The target was a lipocalin-like domain-containing protein from Flavobacteriaceae.

Target sequence: MILSFISCSEKIVGEWNVHKYQITKPGVENITLTNIGTMTFKSNHKGEKNLDYTVLGMQKKDNVSFTWKLTENYITIDSENSDFAKTWIILENKNSSQIWKSTNGENEVQTLELSK

The starting design was a helical minibinder of 63 residues: MSKETVLEFANLYELILENVAKSEEEARKIMKEILKDDEGMSEEEADRMMEEIEKIVKEREEN

Predicted structure:
């Protein structure tokens, strides 16, 4: 009777402000962006994002829909042409706060903080 | 599977070890679930990939 997605996904469903997007690389100053837009997670495992941010002089506007899968320890986002379309390790999963980390092939760590 | 892709998996595995897992056993379980769920690997394929990931991480720790 109990579906794992129902129990795990209740907190993430809704509209979140992407309060912080941080990029950390050894030996380099951190890049920290604040309040870059919103991500909305729907109970049908679809979502929408409206993000506008600049990294290293390159402005990025990401208004592309996505799908998502959530487990206890990670969330995977699938989207075209998005810096966020990858697997994120969940450090905090609360009703009003989300903290996730991921990485890429550049020996960089990305941190996302979402708030309601 | 390219060498760069395996290195990316090793990086993710280290994040799991450092931030989430209470043991190497737990970290391995989480990483295998990701490999199966996100990369479509069979149990056997995920086990072989974990061997490569763990080799990379051990080599990093030795240097």

The site spanned target strands bearing Tyr74, Thr76, Thr87, Ile89 and Leu91, together with the loop from Thr103 to Asn107. The binder's first helix lay against Ile89, Leu91 and the loop, and its second against Asn73, Tyr74, Thr76 and Thr87. All structures, and all gains, losses and ties, were computational estimates rather than measurements. Each design was made by substituting binder residues in the running best, initially the starting design.

In silico, the affinity of the Asp38 to Trp variant declined relative to the running best. On the second helix, the aspartate had formed a salt bridge with target Lys69 and hydrogen bonds to Thr76 and Thr87. Tryptophan lay against Thr76, Ile77 and Asp78, which apparently did not compensate for losing those bonds.

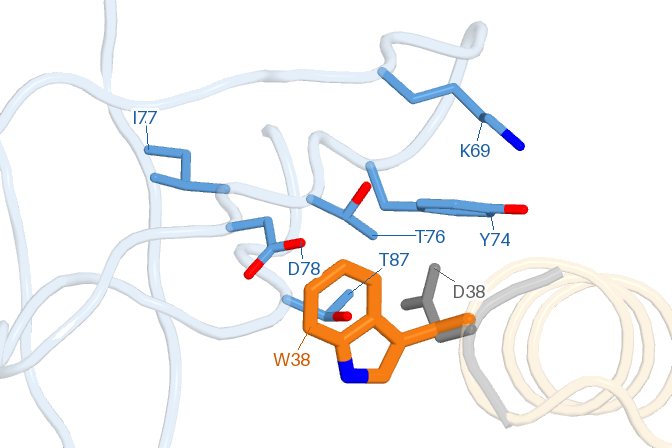
Asp38 to Trp near target Lys69, Thr76 and Thr87, with the old side chain gray, the new one orange and target residues blue. Only one of the repeated predictions is pictured each time, with dashes for its possible hydrogen bonds; some don't hold up in repeat predictions, and the text doesn't count them.

With Glu33 changed to Met, the binder was predicted to bind much less strongly. Both side chains merely grazed target Tyr74 from the second helix, so the contacts did not explain the loss.

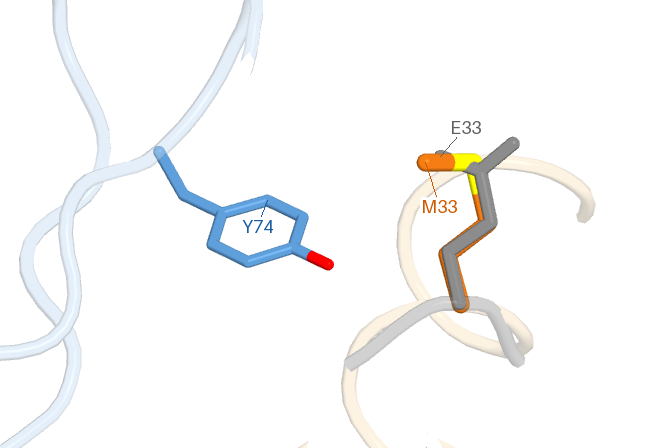
Glu33 to Met beside target Tyr74.

For Ile30 to Met, Glu33 to Gln, Ile34 to His and Asp38 to Asn together, the computed verdict was a large loss. No reliable placement emerged. These second-helix positions had faced target Asn73, Tyr74, Thr76 and Thr87, and no single substitution could be blamed.

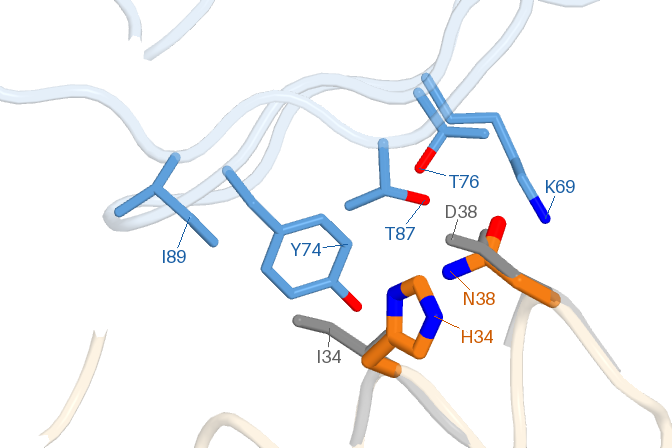
Asp38 to Asn and Ile34 to His, overlaid on the earlier pose, near target Tyr74, Thr76 and Thr87.

The affinity of the design combining Ile30 to Gln with Asp37 to Met was estimated to be far lower than that of the running best. Its binding position was uncertain. Ile30 had rested against target Asn73, and Asp37 had hydrogen-bonded to Tyr74 and, through a backbone contact, Lys69; either change could have mattered.

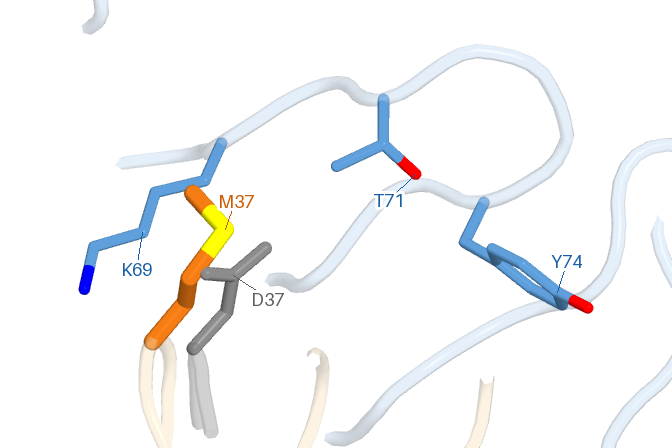
Asp37 to Met near target Lys69 and Tyr74.

When Leu15 was changed to Ile, predicted binding improved. This first-helix residue kept target Ser102 and Thr103, gave up Lys101, and reached Ile89 and Val109. Branching nearer the backbone probably suited these nonpolar partners. Binder Glu8, Leu12 and Val20 also gained contacts, and the design became the running best.

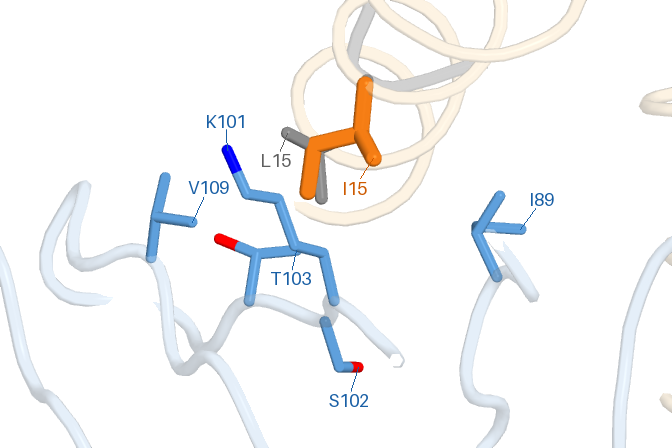
Leu15 to Ile among target Ile89, Thr103 and Val109.

In silico, Glu8 to Gln, Ile30 to Gln, Glu33 to Val and Asp37 to Gln together brought a steep decline in affinity. The complex could not be modelled with confidence. Glu8 had hydrogen-bonded to the backbone of target Gly105, but with both interface helices altered, the cause remained open.

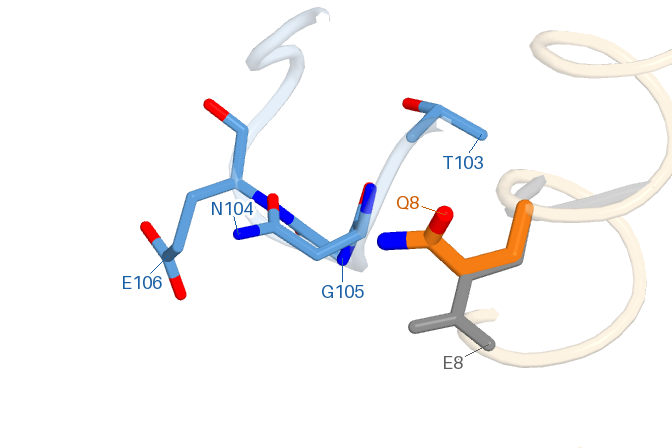
Glu8 to Gln, overlaid on the earlier pose, beside target Asn104 and Gly105.

Given Val20 to Glu, Ile30 to Val, Asp37 to Arg and Asp38 to Ser, the binder was expected to bind far less strongly. It found no dependable orientation. Placing a charge where Val20 had met target Ile89 and Leu91 may have been costly, as may replacing the acids near Lys69.

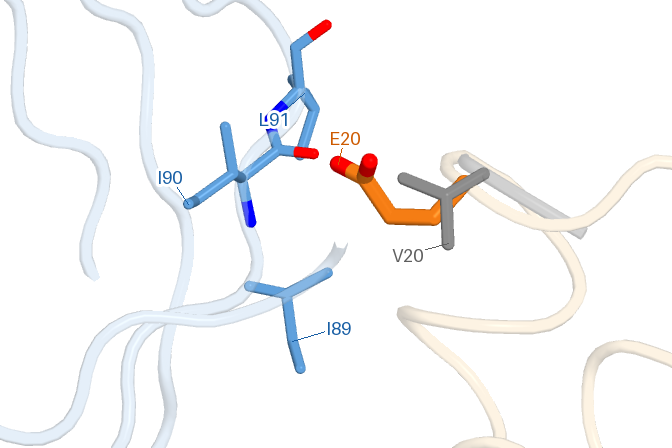
Val20 to Glu, overlaid on the earlier pose, near target Ile89 and Leu91.

For Ile15 to Glu with Asp37 to Gly, the computed verdict was a large loss. The binder adopted a different pose, with Glu15 forming a salt bridge to target Lys101 and Gly37 making no lasting contact. The ion pair seemed a poor exchange for packing against Ile89 and Val109, although the glycine may also have contributed.

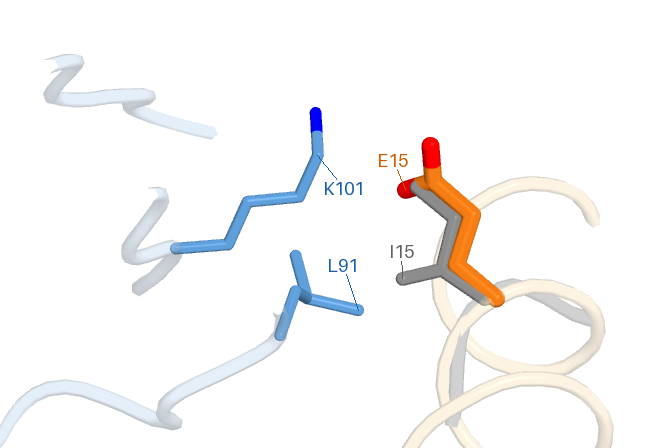
Ile15 to Glu near target Leu91 and Lys101, with the old binder overlaid on the new pose.

The Ile34 to Met variant's affinity was estimated to be far below that of the running best. Methionine retained target Tyr74 and Thr87 and added Ile89, but binder Ile15 lost Thr103, and Val20 lost Ile89 and Leu91. The longer side chain on the second helix may have unsettled the first.

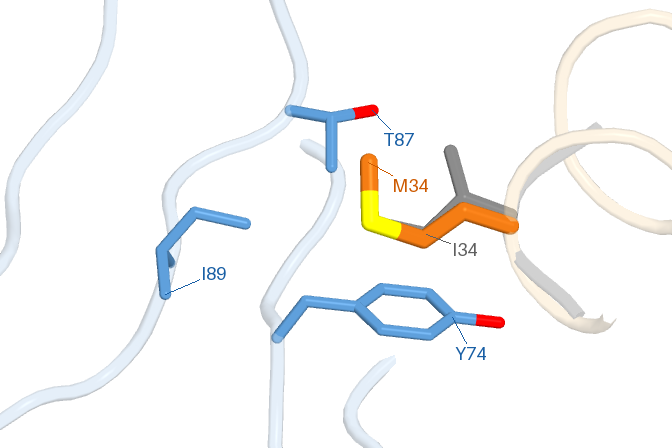
Ile34 to Met against target Tyr74, Thr87 and Ile89.

When Leu12 was changed to Met, predicted binding stayed about where it was. Both residues met target Thr87, Ile89 and Thr103, although binder Val20 lost Leu91. This first-helix position apparently accepted either nonpolar shape, and leucine was kept.

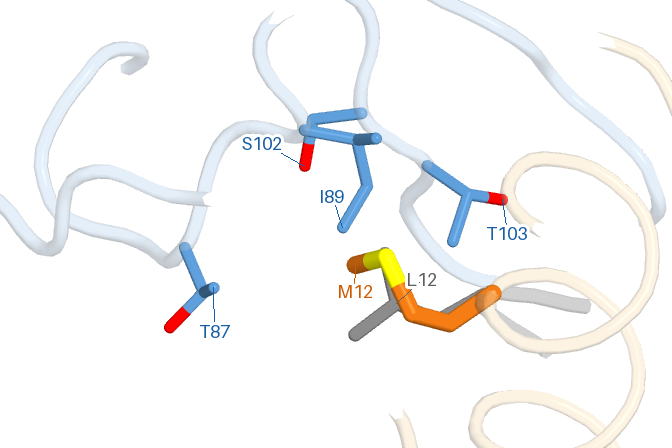
Leu12 to Met against target Thr87, Ile89 and Thr103.

In silico, Glu8 to Tyr with Asn11 to Asp improved affinity over the running best. Tyr8 rested against target Thr103 in place of the glutamate's contacts with Asn104 and Gly105. Asp11 kept Thr103, added Gly105 and hydrogen-bonded to the backbone of Glu106 and Asn107. A carboxylate is well suited to a loop's backbone amides, though neither substitution was tested alone. Both were carried forward.

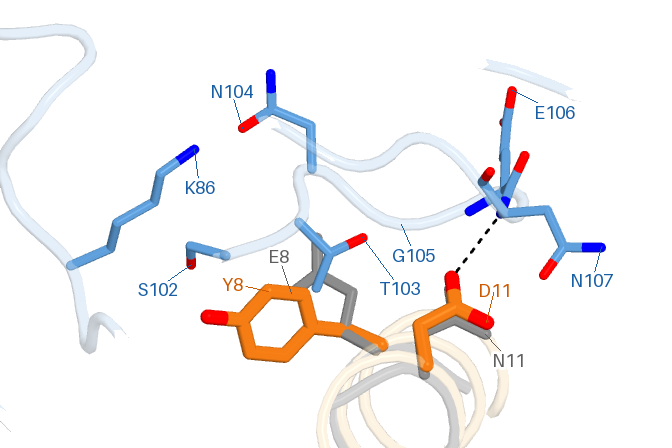
Glu8 to Tyr and Asn11 to Asp beside the target loop from Thr103 to Asn107.

With Asn19 to Asp, Val20 to Leu, Ile34 to Thr and Arg60 to Glu, the binder was predicted to bind much less strongly. Asp19 gained a salt bridge to target Lys101, and Leu20 traded Leu91 for Asn73. Thr34 lost Thr87 and only brushed Tyr74, while position 60, on the third helix, lost a marginal contact with Asn107. Thinner packing at position 34 was one plausible cause.

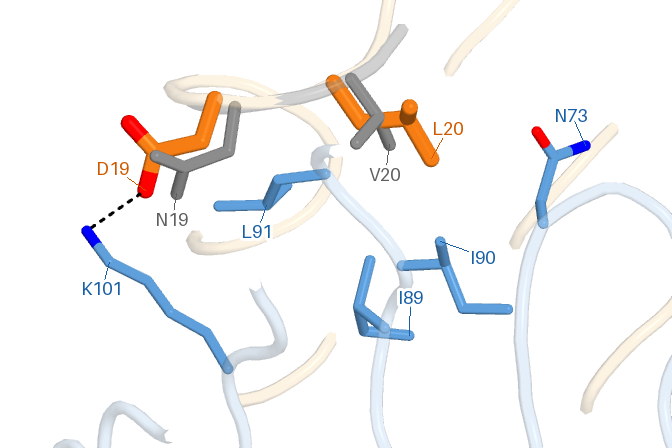
Val20 to Leu and Asn19 to Asp near target Ile89, Leu91 and Lys101.

For Asp37 to Trp, the computed verdict was a loss. The backbone hydrogen bond with target Lys69 survived, and the ring lay against that lysine, but the bond to Tyr74 disappeared. Contact with the tyrosine was perhaps worth more than the added bulk.

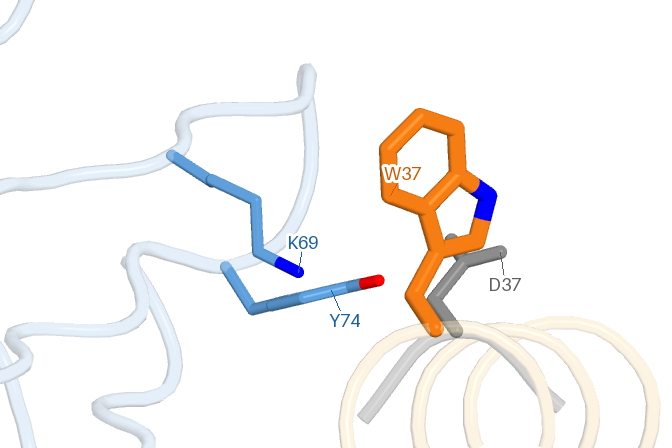
Asp37 to Trp near target Lys69 and Tyr74.

The affinity of the design with Leu12 to Arg and Arg60 to Lys was estimated to be far lower than that of the running best. Arg12 left target Thr103 and hydrogen-bonded to Asn73 and the Ile90 backbone, while Lys60 made no persistent contact. The binder shifted, and its Ile15 lost Ser102 and Val109. A long, charged residue probably fitted poorly over Ile89.

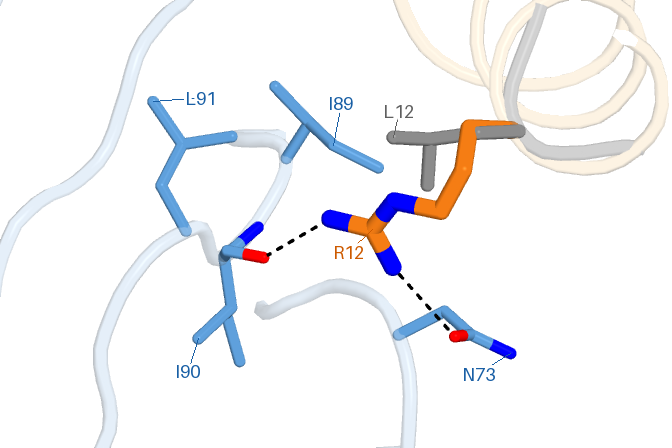
Leu12 to Arg near target Asn73, Ile89 and Ile90, with the old binder overlaid on the new pose.

When Leu12 to Arg was paired with Glu33 to Tyr, predicted binding became much worse. No trustworthy arrangement was found. The recurrence cast suspicion on arginine at target Ile89, though a large ring beside Tyr74 could also have interfered.

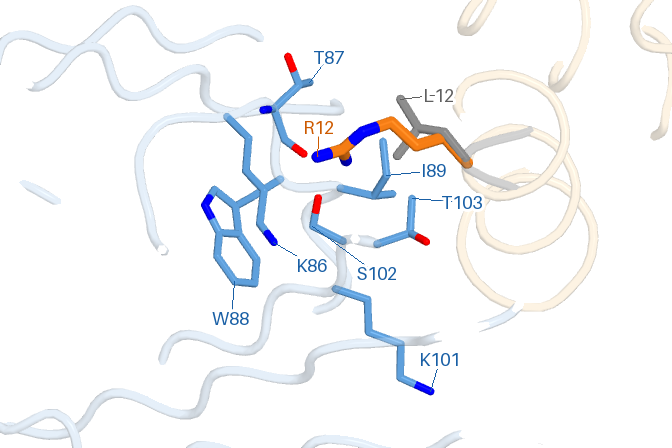
Leu12 to Arg, overlaid on the earlier pose, near target Ile89 and Thr103.

In silico, the design with Asp11 to Leu, Asn19 to Tyr, Asp38 to Gln and Arg60 to Trp was on par with the running best. Leu11 replaced the hydrogen bonds to the target loop with packing, Tyr19 added Lys101, Gln38 kept its bond to Thr87 without the salt bridge, and Trp60 stayed clear. Binder Tyr8 reached Lys86 and the Thr87 backbone, while Ile15 lost Val109. Gains and losses may have cancelled, and none of the substitutions was kept.

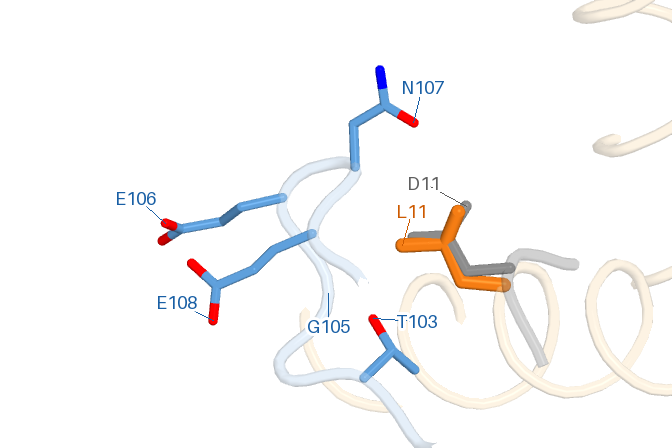
Asp11 to Leu beside target Thr103, Gly105 and Asn107.

Given Lys29 to Arg, Glu33 to Ser, Asp37 to His and Asp38 to Val, the binder was expected to bind more strongly. Ser33 lay against target Tyr74 and hydrogen-bonded to it, including through a backbone contact. Val38 gave up Lys69, Thr76 and Thr87 to meet the same tyrosine. His37 lost the aspartate's bonds and only skimmed Tyr74, as Arg29 did Asn73. Short side chains may have let the second helix settle around the ring, though the credit could not be divided. This became the running best.

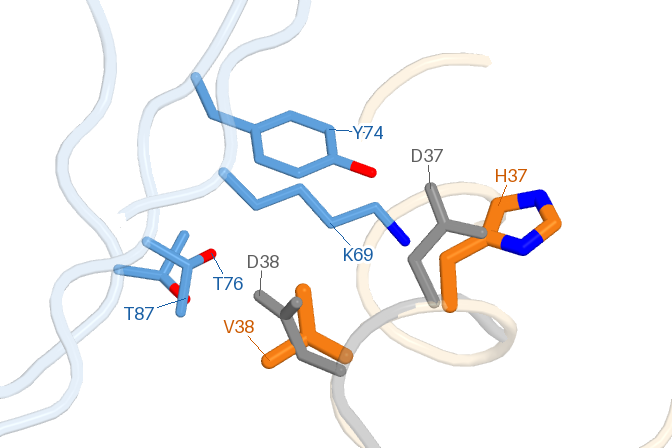
Asp38 to Val and Asp37 to His near target Lys69, Tyr74 and Thr76.

For Asp11 to Leu, Arg29 to Leu, Ile30 to Leu and Ile34 to Asp, the computed verdict was a large loss. The binder could not be placed reliably. Leu11 had been tolerated in another combination, so a charge where Ile34 had met target Tyr74 and Thr87 was a likelier, though unproven, cause.

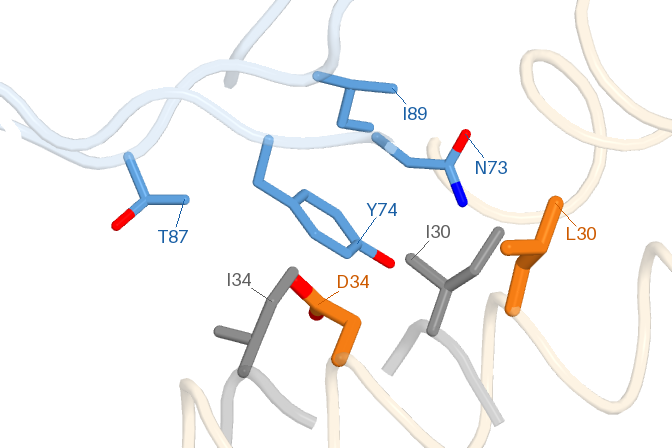
Ile34 to Asp and Ile30 to Leu near target Asn73, Tyr74 and Thr87.

The best design overall carried Tyr8, Asp11, Ile15, Arg29, Ser33, His37 and Val38. Its interface was modelled with confidence, and it was predicted to bind far better than the starting design.

Final sequence: MSKETVLYFADLYEIILENVAKSEEEARRIMKSILKHVEGMSEEEADRMMEEIEKIVKEREEN

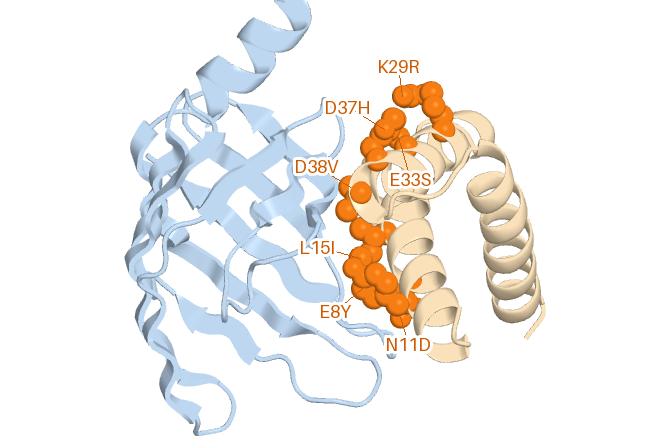
The final complex, with the target pale blue, the binder pale orange and side chains that differ from the start as orange spheres.

The predictions favored a nonpolar core over target Ile89, formed by binder Leu12, Ile15, Ile16 and Val20. Isoleucine surpassed leucine at position 15, and methionine matched leucine at 12. At the target's Thr103 loop, they favored Tyr8 paired with Asp11, which bonded to the backbone. Around target Tyr74, they favored keeping Ile34, with a small polar Ser33 and a compact nonpolar Val38 introduced alongside Arg29 and His37.

The predictions disfavored methionine at binder position 33 or 34 and tryptophan at 37 or 38. Every design with a charge at 12, 15, 20 or 34, or with Ile30 replaced, also fared badly, although always in combination with other substitutions. Salt bridges to target Lys101 rescued no design, and the one to Lys69 was dispensable in the final arrangement.